# An antibody Fv against an ArsR/SmtB family transcription factor

The target, an ArsR/SmtB family transcription factor from Bacillaceae: MEQLKEAQLVFKALGEEKRVEIIRIVNAKREICIAELGPLVGMAQSRLSYHMKILLDTEIVRKEKRGTFSFYALNRDVLEAYLLSDTINHLLND

The starting Fv, numbered sequentially along each chain: VH: QVQLQQSGPGLVKPSQTLSLTCTVAGGSFEKIKNLRSWIRQPAGKGLEWIGRIFGTGIANYNPSLKSRVTISVDTSKNQFSLRLSSVTAEDTAVYYCARPSDEQNKFYYTIDVWGKGTTVTVSS VL: AIRMTQSPSSLSASVGDRVTITCQASQDINNYLNWYQQKPGKAPKLLIYVAKSLLTGVPSRFSGSGFGTDFTFTISSLQPEDIATYYCQQRYNKVKTFGQGTKLEIK

Modelled complex:
């Protein structure tokens, strides 16, 4: 994949308001599973899974399996690769 | 398996520029958002983080070295380099390059692939 | 920059002892803390990330705990091969600072 296409996908992922809401909640919780995240963002699991796939494919969010459960956490280094620290702080914390 | 190969001169004169290169060898395609880091350790002393760079060109430096350090990346060659200007004897150290592995299912990126180190002596 | 203070700076213990090393951050770093082992003449080796998660292949006698500013690294039963210097590192912000190190010896 060309470097511009990689960057384009990250910025497109961040351009969706619901995905920004998701990463704010994931950041605040440090780590969270889908079952807990859905109610917090007000989203059915199928819609949530669609957005999580985009965040996973861009690596903005990482997944870790713990037995049969999957936990999701923010990959801050990916944001830092594209955004200045002040921009990230506003994105995540207002 | 990802490996780091370091190169550069081991002896540098005071007031000159120290220049080191690290090449990522083996493994799969490296993404431009993965970070690359430089760390140093004077003999008998602790580790000092120098800075990092992403393939995007965004870099961050230790404030104590910021005025003298430049890190650069050549993604086409899987290389990244350290330049440290105006060196003194206090810059004598082992210099390490490092990066996160591509290991799947990591919760966070970590620095867990280290080069073997290059001993750099600053001496007249 | 975030200062990382390790205690003690050096430590002697017997084989089989429980060894504890602490690391204190000058500000809240959440759980963004790594522990490294460095043997003489070698590059550091990551043991623990995000305060408590062991890297694959690291023996279970190693553990980590803590959140915020106070962190602990433990070897539950010291082995001869654990002679090394141990470092913490915060990765909370863009400047990734190390603690000053703890030299561990067998008495």
């Amino acid at each position: 994949m060309e470097q511009l296409k990689e960057a384009q996908l990250v910025f497109k992922a961040l351009g969706e308001e619901k995905r920004v809401e998701i990463i704010r909640i994931v950041n605040a919780k440090r780590e969270i599973c889908i079952a807990e995240l859905g109610p917090l963002v007000g989203m059915a699991q199928s819609r949530l899974s669609y957005h999580m796939k985009i965040l996973l494919d861009t690596e903005i969010v990482r997944k870790e399996k713990r037995g049969t459960f999957s936990f999701y956490a923010l990959n801050r280094d990916v944001l830092e690769a594209y955004l200045l620290s002040d921009t990230i702080n506003h994105l995540l914390n207002d | 398996q990802v490996q780091l190969q370091q190169s550069g001169p081991g002896l540098v004169k005071p007031s000159q520029t120290l220049s080191l290169t690290c090449t990522v060898a083996g493994g799969s395609f490296e993404k431009i958002k993965n970070l690359r880091s430089w760390i140093r350790q004077p003999a008998g002393k602790g580790l000092e983080w120098i800075g990092r760079i992403f393939g995007t060109g965004i870099a961050n430096y230790n404030p104590s070295l910021k005025s003298r350090v430049t890190i650069s990346v050549d993604t086409s060659k899987n290389q990244f380099s350290l330049r440290l200007s105006s060196v003194t004897a206090e810059d004598t150290a082992v210099y390490y390059c490092a990066r996160p592995s591509d290991e799947q299912n990591k919760f966070y990126y970590t620095i867990d692939v280290w080069g073997k180190g290059t001993t750099v002596t600053v001496s007249s | 920059a975030i200062r990382m203070t390790q205690s003690p700076s050096s430590l002697s213990a017997s084989v089989g002892d429980r060894v504890t090393i602490t690391c204190q951050a000058s500000q809240d770093i959440n759980n963004y803390l790594n522990w490294y082992q460095q043997k003489p003449g070698k590059a550091p080796k990551l043991l623990i990330y995000v305060a408590k998660s062991l890297l694959t292949g690291v023996p279970s006698r190693f553990s980590g705990s803590g959140f915020g500013t106070d962190f602990t690294f433990t070897i539950s039963s010291l082995q001869p091969e654990d002679i090394a210097t141990y470092y913490c590192q915060q990765r909370y912000n863009k400047v990734k600072t190390f603690g000053q190190g703890t030299k561990l010896e067998i008495k």

All structures and outcomes described here are model predictions, and none has been tested by experiment.

## The heavy-chain loops

Trial 1 combined VH I32→Y + VH N105→F + VL Y49→Q. VH I32 had packed against target Q3 and E6, with a backbone hydrogen bond to E6. VH N105 had grazed target K63 and E64, and VL Y49 only E64. Predicted binding was essentially unchanged, so the starting design stayed. VH Y32 lay against target E59, V78 and Y82 and hydrogen-bonded to Y82, while the other new residues touched little. The salt bridges of VH K31 and K33 disappeared, perhaps cancelling any gain.

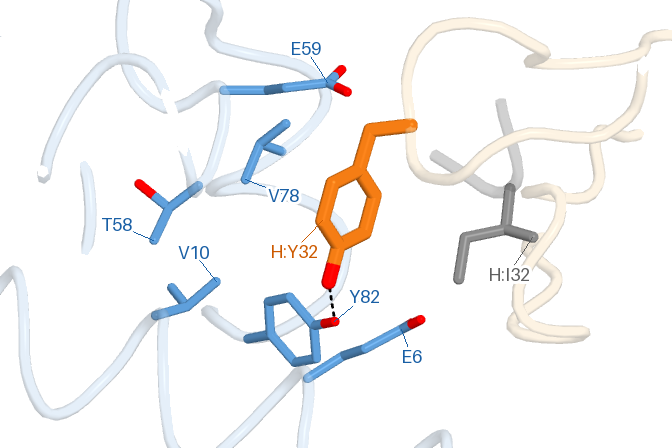
VH I32→Y near target E6, E59, V78 and Y82, with the old side chain gray, the new one orange and target residues blue. These views use one predicted model apiece and draw its polar contacts as dashes; the text goes by what most predictions agree on, which may be fewer bonds.

Trial 2 made VH F54→H + VH Y109→W + VL K96→F. VH F54 had rested on target D77, E80 and A81, VH Y109 on N75 and D77, and VL K96 had formed a salt bridge with E80. The set was computed to be unfavorable and was dropped. The model could not place this variant reliably, so its contacts offered no explanation.

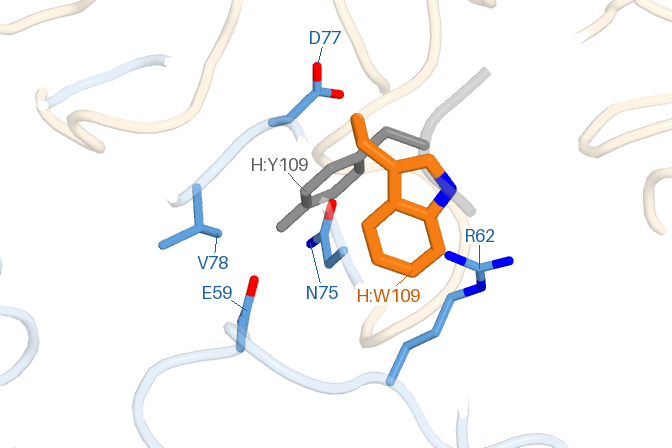
VH Y109→W near target R62, N75 and D77.

Trial 3 tested VH F107→L alone. This CDR-H3 phenylalanine had packed against target E31 and the strand residues E64, F71, Y72 and A73. The swap was predicted to improve binding greatly, giving a new best design so far. Leucine kept those partners, added K63 and made a backbone hydrogen bond to E64. Nearby, VH N105 bonded to the backbone of target K65 and VH Y108 to E31, although CDR-H1 lost some contacts. A smaller, more flexible hydrophobic side chain probably let the loop settle closer to the strands.

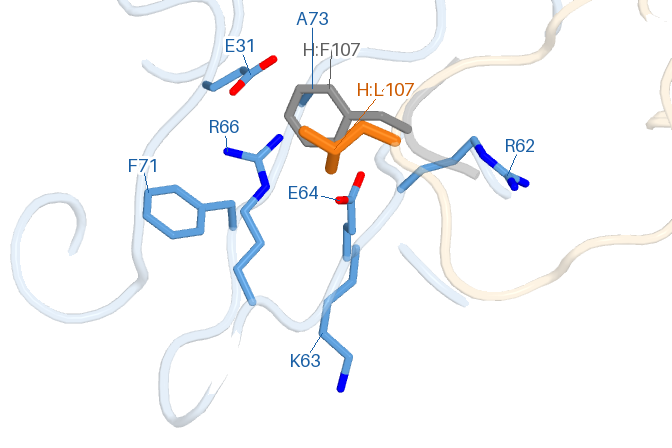
VH F107→L beside target E31, K63, E64, F71 and A73.

Trial 4 applied VH F54→K + VH L107→Y + VL K94→H to that design. VH F54 had covered target D77 and A81, and VH L107 had occupied the strand site. VL K94 had lain against target E80 and bonded to the L83 backbone. This combination was computed to be strongly unfavorable and was discarded. The binder shifted: VH Y107 only brushed target E31, VL H94 only S85, and VH K54 bonded to the E80 backbone. The salt bridge from VH R52 to target D77 broke. The result fitted a preference for leucine over rings at VH 107, though the other swaps may have contributed.

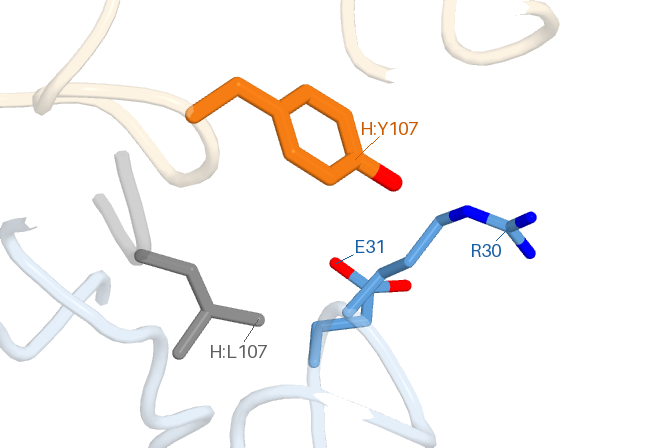
VH L107→Y near target R30 and E31.

## Contacts shared between VH and VL

Trial 5 introduced VH I32→R + VH Y109→P + VL N31→Y. By now VH I32 only skimmed target Y82, and VL N31 only R30. VH Y109 hydrogen-bonded to target E59 and packed on R62, N75 and D77. Together the swaps were predicted to improve binding, and all were carried forward. VH R32 formed salt bridges with target E2 and E6, and VH P109 retained the packing on R62 and N75. VL Y31 lay across target N27 and R30, bonding to both the side chain and backbone of N27. VH L107 also gained a backbone bond to target R62. Putting two underused positions to work plausibly helped, and proline may have stiffened CDR-H3.

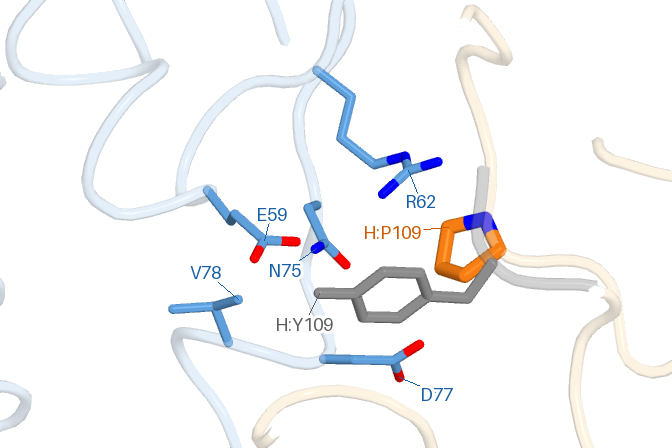
VH Y109→P near target E59, R62, N75 and D77.

Trial 6 comprised VH N60→H + VL K52→D + VL K96→R. VH N60 had hardly reached target E80, VL K52 had sat against the like-charged R30, and VL K96 had bridged to D77 and E80. The result was computed to be unfavorable, leaving the trial 5 design in place. Yet VH H60 bonded to the target E80 backbone, VL D52 paired with R30, and VL R96 kept the acidic partners. VH L107 lost its bond to target R62, but the contacts did not clearly explain the decline.

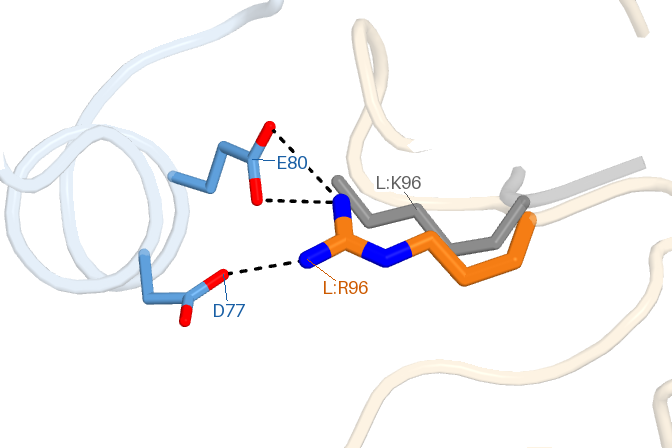
VL K96→R beside target D77 and E80.

Trial 7 revisited the positions from trial 5 with VH R32→G + VH P109→K + VL Y31→G. The old residues had engaged target E2 and E6, R62 and N75, and N27 and R30, respectively. These swaps were predicted to impair binding and were rejected. Lacking side chains, the glycines kept only glancing contacts, and neighboring VL residues lost their hold on target N27 and R30. VH K109 gained a salt bridge to target E59 but came close to the positive R62. Lost contacts and repulsion could both have mattered.

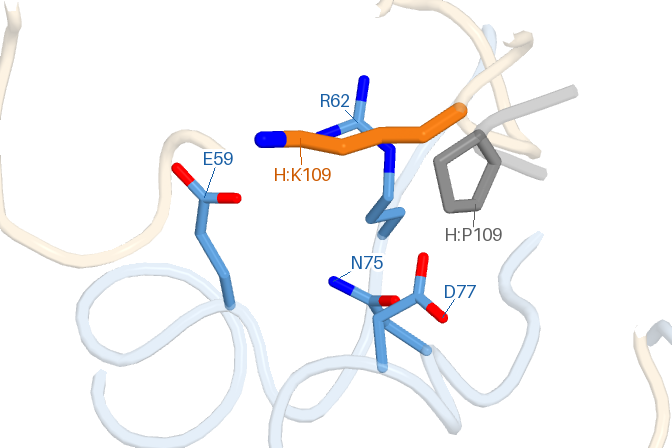
VH P109→K near target E59, R62 and N75.

Trial 8 tried VH G55→L + VH G57→L + VH K106→R. VH G55 had no stable partner, VH G57 just reached target Q3, and VH K106 made a backbone bond to target R62. The calculation was unfavorable, and none was kept. Both leucines merely grazed target Q3, while VH R106 preserved the backbone bond. VH T56 lost its contacts with target Q3, and VH L107 its bond to R62. Glycine allows backbone shapes that leucine resists, so CDR-H2 may have been strained.

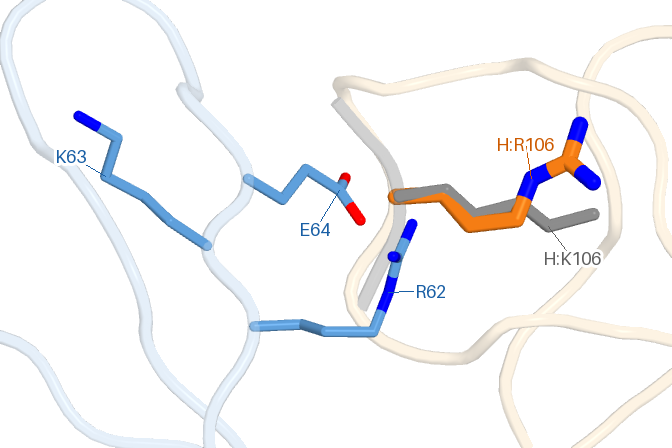
VH K106→R beside target R62, K63 and E64.

Trial 9 brought together VH I58→W + VH E103→Y + VL Y31→W + VL Y32→N. VH I58 had packed on target A81 and Y82, and VH E103 had brushed R62. Both VL tyrosines had hydrogen-bonded to target N27, with Y31 also resting on R30 and Y32 on R76. Binding was predicted to be impaired, so the set was abandoned. VH W58 retained only target Y82, while VH Y103 packed on and bonded to R62. VL W31 still covered target N27 and R30, but neither new VL residue bonded to N27, which may have been part of the cost.

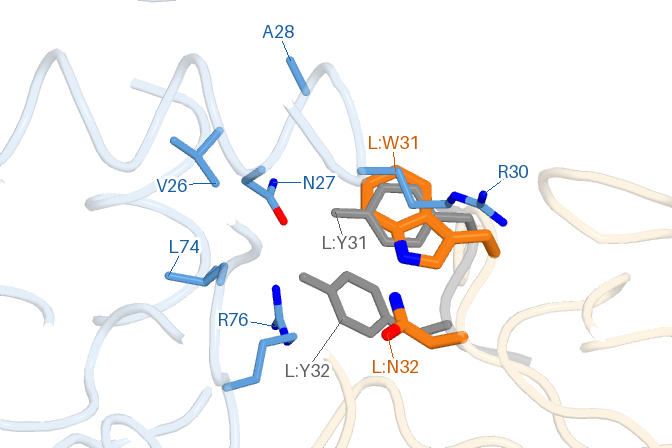
VL Y31→W + VL Y32→N around target N27, R30 and R76.

Trial 10 made VH K33→S + VH L35→I + VL Y31→N + VL N93→S. VH K33 had bridged to target E6 and lain on E59 and V78, and VH L35 had touched D77. VL Y31 had held target N27 and R30, while VL N93 skimmed E80 and S85. The computed effect was about neutral, and the best design so far stood. VH I35 and VL S93 behaved much like their predecessors, whereas VL N31 let go of target N27. VH S33 bonded to target E59 and N75, and VH E30 paired with R62. These gains may have balanced the losses, showing that VL Y31 was not indispensable.

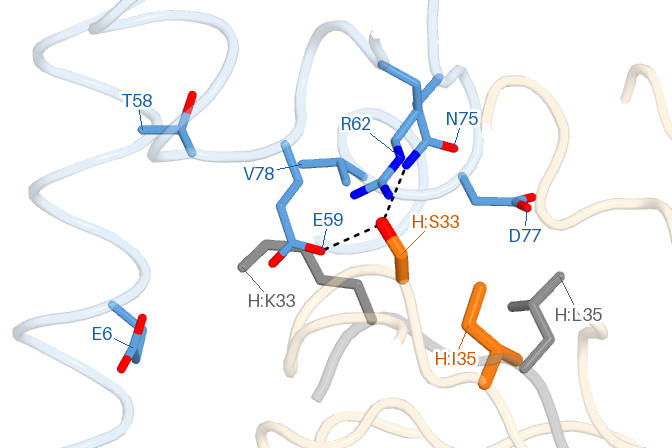
VH K33→S + VH L35→I near target E6, E59, N75 and D77.

Trial 11 tested VH F54→L + VH K106→V + VH Y108→T. VH F54 had packed on target D77 and A81, and VH K106 had bonded to R62. VH Y108 had rested on target A73 and bonded to the R30 backbone. The trio was computed to be unfavorable and was not adopted. VH L54 reached only target A81, and VH V106 and T108 made little contact. Smaller side chains apparently could not span the same gaps, and valine may also have disturbed the loop backbone.

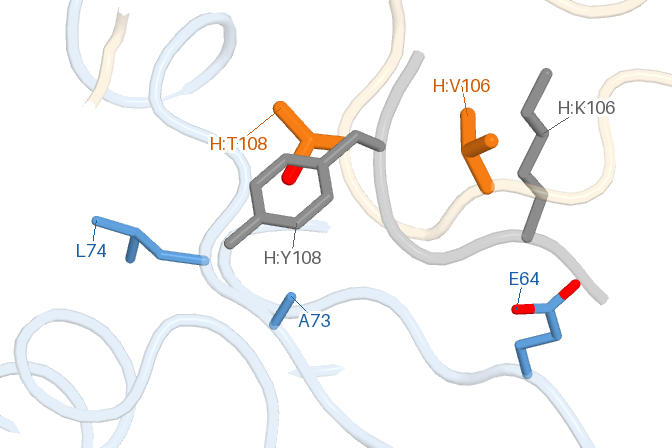
VH K106→V + VH Y108→T near target E64, A73 and L74.

## Charged and polar contacts

Trial 12 changed only VL S53→R, replacing a serine that had hydrogen-bonded to target R30. It was predicted to impair binding, so serine stayed. The arginine formed a salt bridge with target E31 but gave up the R30 bond and approached R66. On this mixed-charge surface, repulsion and the lost bond probably outweighed the new pairing.

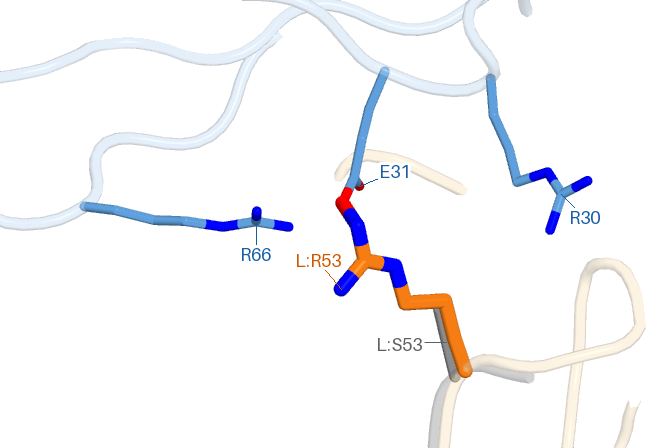
VL S53→R among target R30, E31 and R66.

Trial 13 isolated VL K96→R from trial 6. The lysine had formed salt bridges with target D77 and E80. Alone, the swap was also computed to be unfavorable, and lysine was retained. Arginine kept those bridges, and VL R91 and K94 even gained interactions. Farther away, VH L107 lost its bond to target R62 and VL S53 its bond to R30. The bulkier group may have nudged the Fv, though the contacts left the cause uncertain.

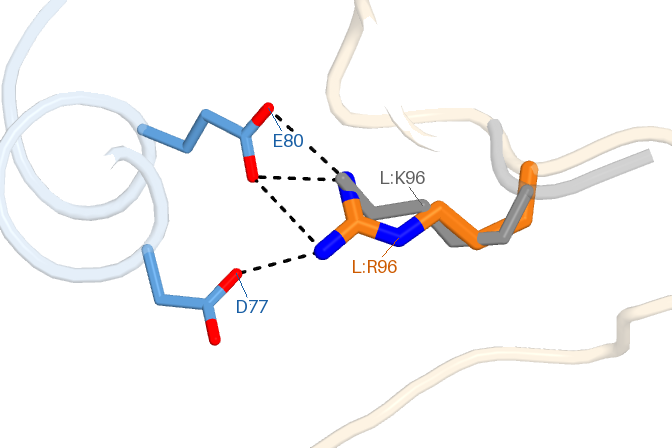
VL K96→R with target D77 and E80.

Trial 14 combined VH R52→N + VL V50→I + VL Y92→H + VL N93→A. VH R52 had bridged to target D77 and E80. VL Y92 had packed on and bonded to target R76 and N89, while VL V50 grazed R30 and VL N93 grazed E80 and S85. The prediction was impaired binding, and the swaps were dropped. VH N52 had no lasting partner, and VL H92 kept target R76 but lost N89. VL I50 gained a backbone bond to target R30, and VL A93 remained peripheral. Removing a positive charge from the acidic patch was a likely contributor.

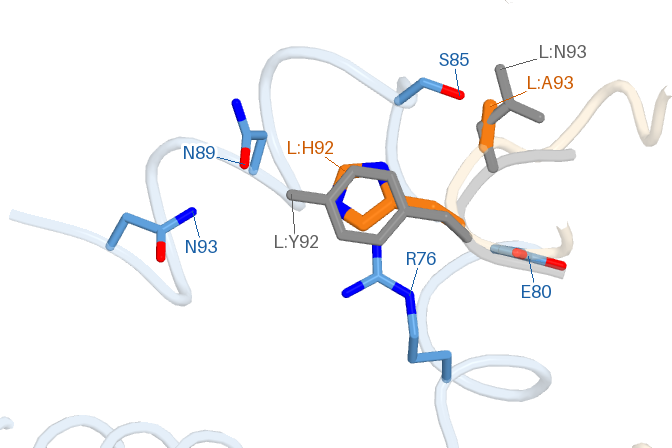
VL Y92→H + VL N93→A near target R76, E80, S85 and N89.

## The heavy-chain loops along the helices and strands

Trial 15 applied VH R32→Y + VH L35→H + VH N105→H. VH R32 had paired with target E2 and E6, VH L35 had touched D77, and VH N105 had packed on E64 and K65, bonding to the K65 backbone. This set was computed to be unfavorable and was left behind. VH Y32 bonded to target R62 and VH H35 to D77, but VH H105 only skimmed E64. The new bonds seemingly did not replace the salt bridges and strand contacts.

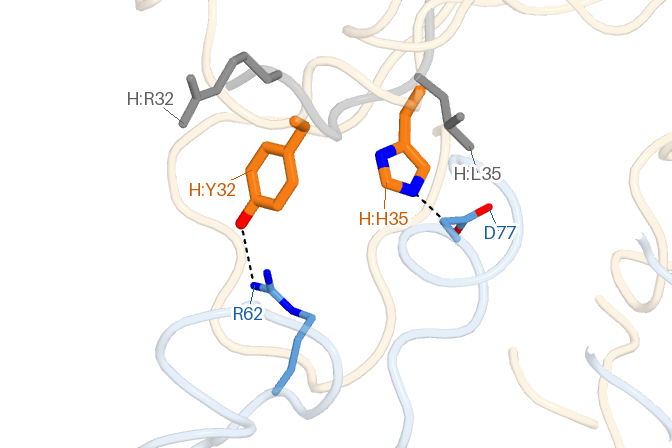
VH R32→Y + VH L35→H near target R62 and D77.

Trial 16 made VH L35→I + VH G57→V + VH Y108→R + VL N93→S. VH L35 had lain on target D77, VH G57 had grazed Q3, and VL N93 had skimmed E80 and S85. VH Y108 had contacted target A73 and the R30 backbone. The group was predicted to improve binding and became the best design so far. VH V57 packed on target Q3 and bonded to it through its backbone, while VH F54 gained contacts with Q3 and V78. VH R108 kept the tyrosine's partners and added a bond to the target L74 backbone. VH I35 and VL S93 changed little locally, so valine and arginine were the likelier contributors, though neither was tested alone. The bond from VH L107 to target R62 vanished here too, so its loss alone could not explain earlier declines.

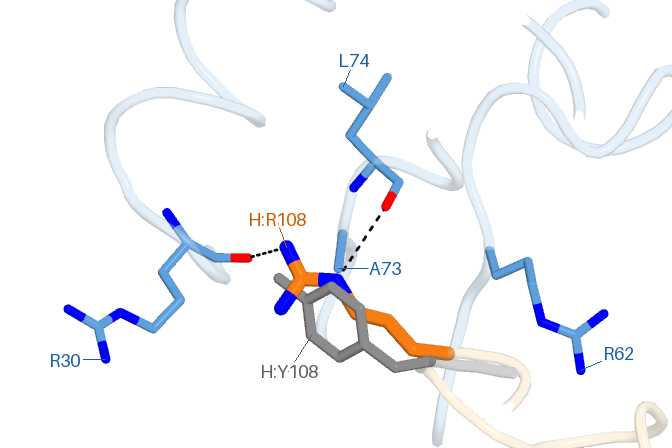
VH Y108→R beside target R30, A73 and L74.

Trial 17 tried VH F54→W + VH I58→V + VH K106→R + VL Y31→I. VH F54 had covered target D77, V78, A81 and Y82, with a backbone bond to Q3, and VH I58 had touched Q3 and A81. VH K106 had bonded to target R62, and VL Y31 had held N27 and R30. Binding was predicted to be greatly impaired, and the swaps were discarded. VH W54 bonded to target E6 but lost Q3 and Y82. Although VH V58 kept its partners, VH R106 lost the bond to target R62 and VL I31 lost N27. VH V57 also released its bond to target Q3, and VH R32 neared the like-charged R62. Loosening several sites at once might explain the size of the effect.

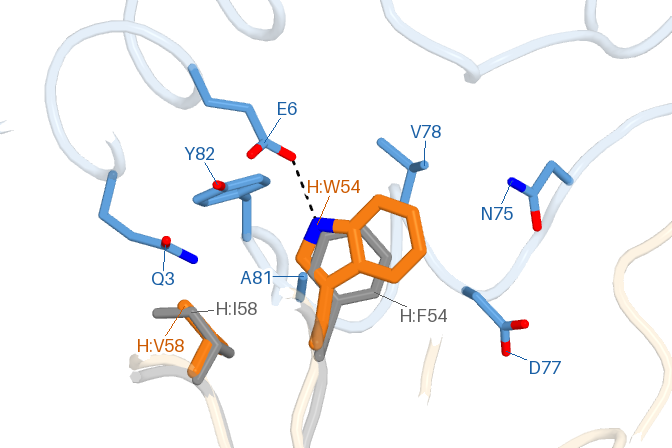
VH F54→W + VH I58→V near target Q3, E6, V78, A81 and Y82.

## What the target favors

The best design overall came from trial 16. It had a confidently modelled interface and was predicted to bind far better than the start, carrying VH I32→R + VH L35→I + VH G57→V + VH F107→L + VH Y108→R + VH Y109→P + VL N31→Y + VL N93→S.

Its sequence: VH: QVQLQQSGPGLVKPSQTLSLTCTVAGGSFEKRKNIRSWIRQPAGKGLEWIGRIFGTVIANYNPSLKSRVTISVDTSKNQFSLRLSSVTAEDTAVYYCARPSDEQNKLRPTIDVWGKGTTVTVSS VL: AIRMTQSPSSLSASVGDRVTITCQASQDINYYLNWYQQKPGKAPKLLIYVAKSLLTGVPSRFSGSGFGTDFTFTISSLQPEDIATYYCQQRYSKVKTFGQGTKLEIK

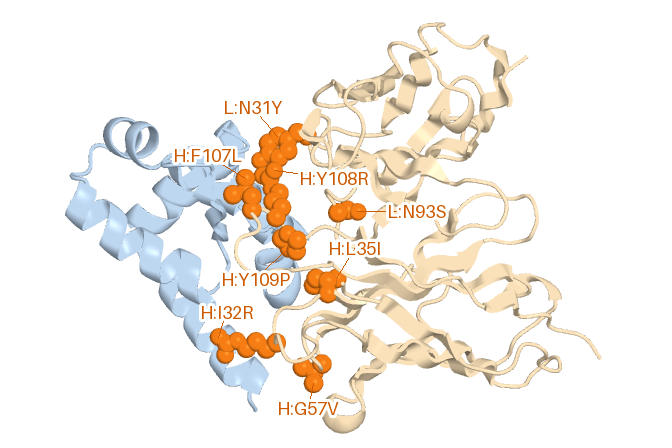
The whole final complex, with the target pale blue, the binder pale orange and side chains that differ from the start as orange spheres.

The predictions most clearly favor leucine at VH 107, against target E31, K63, E64 and F71 to A73. Around it, they favor lysine at VH 106 and proline at VH 109 facing target R62, and a long hydrogen-bond donor at VH 108 reaching the R30 and L74 backbones. These neighboring preferences, like most others, rest on grouped swaps.

On the acidic helices, the predictions favor positive side chains: VH R32 for target E6, and VH R52 and VL K96 for the D77 and E80 patch. Phenylalanine at VH 54 suits the surface around target V78, A81 and Y82, with VH V57 and I58 packing on Q3. Tyrosines at VL 31, 32 and 92 offer both packing and hydrogen bonds along target N27, R30, R76 and N89.

The predictions argue against aromatic rings at VH 107, arginine at VL 53 or VL 96, and combinations that strip several established contacts. An added salt bridge did not by itself ensure better predicted binding, particularly when it brought a positive charge near target R62 or R66.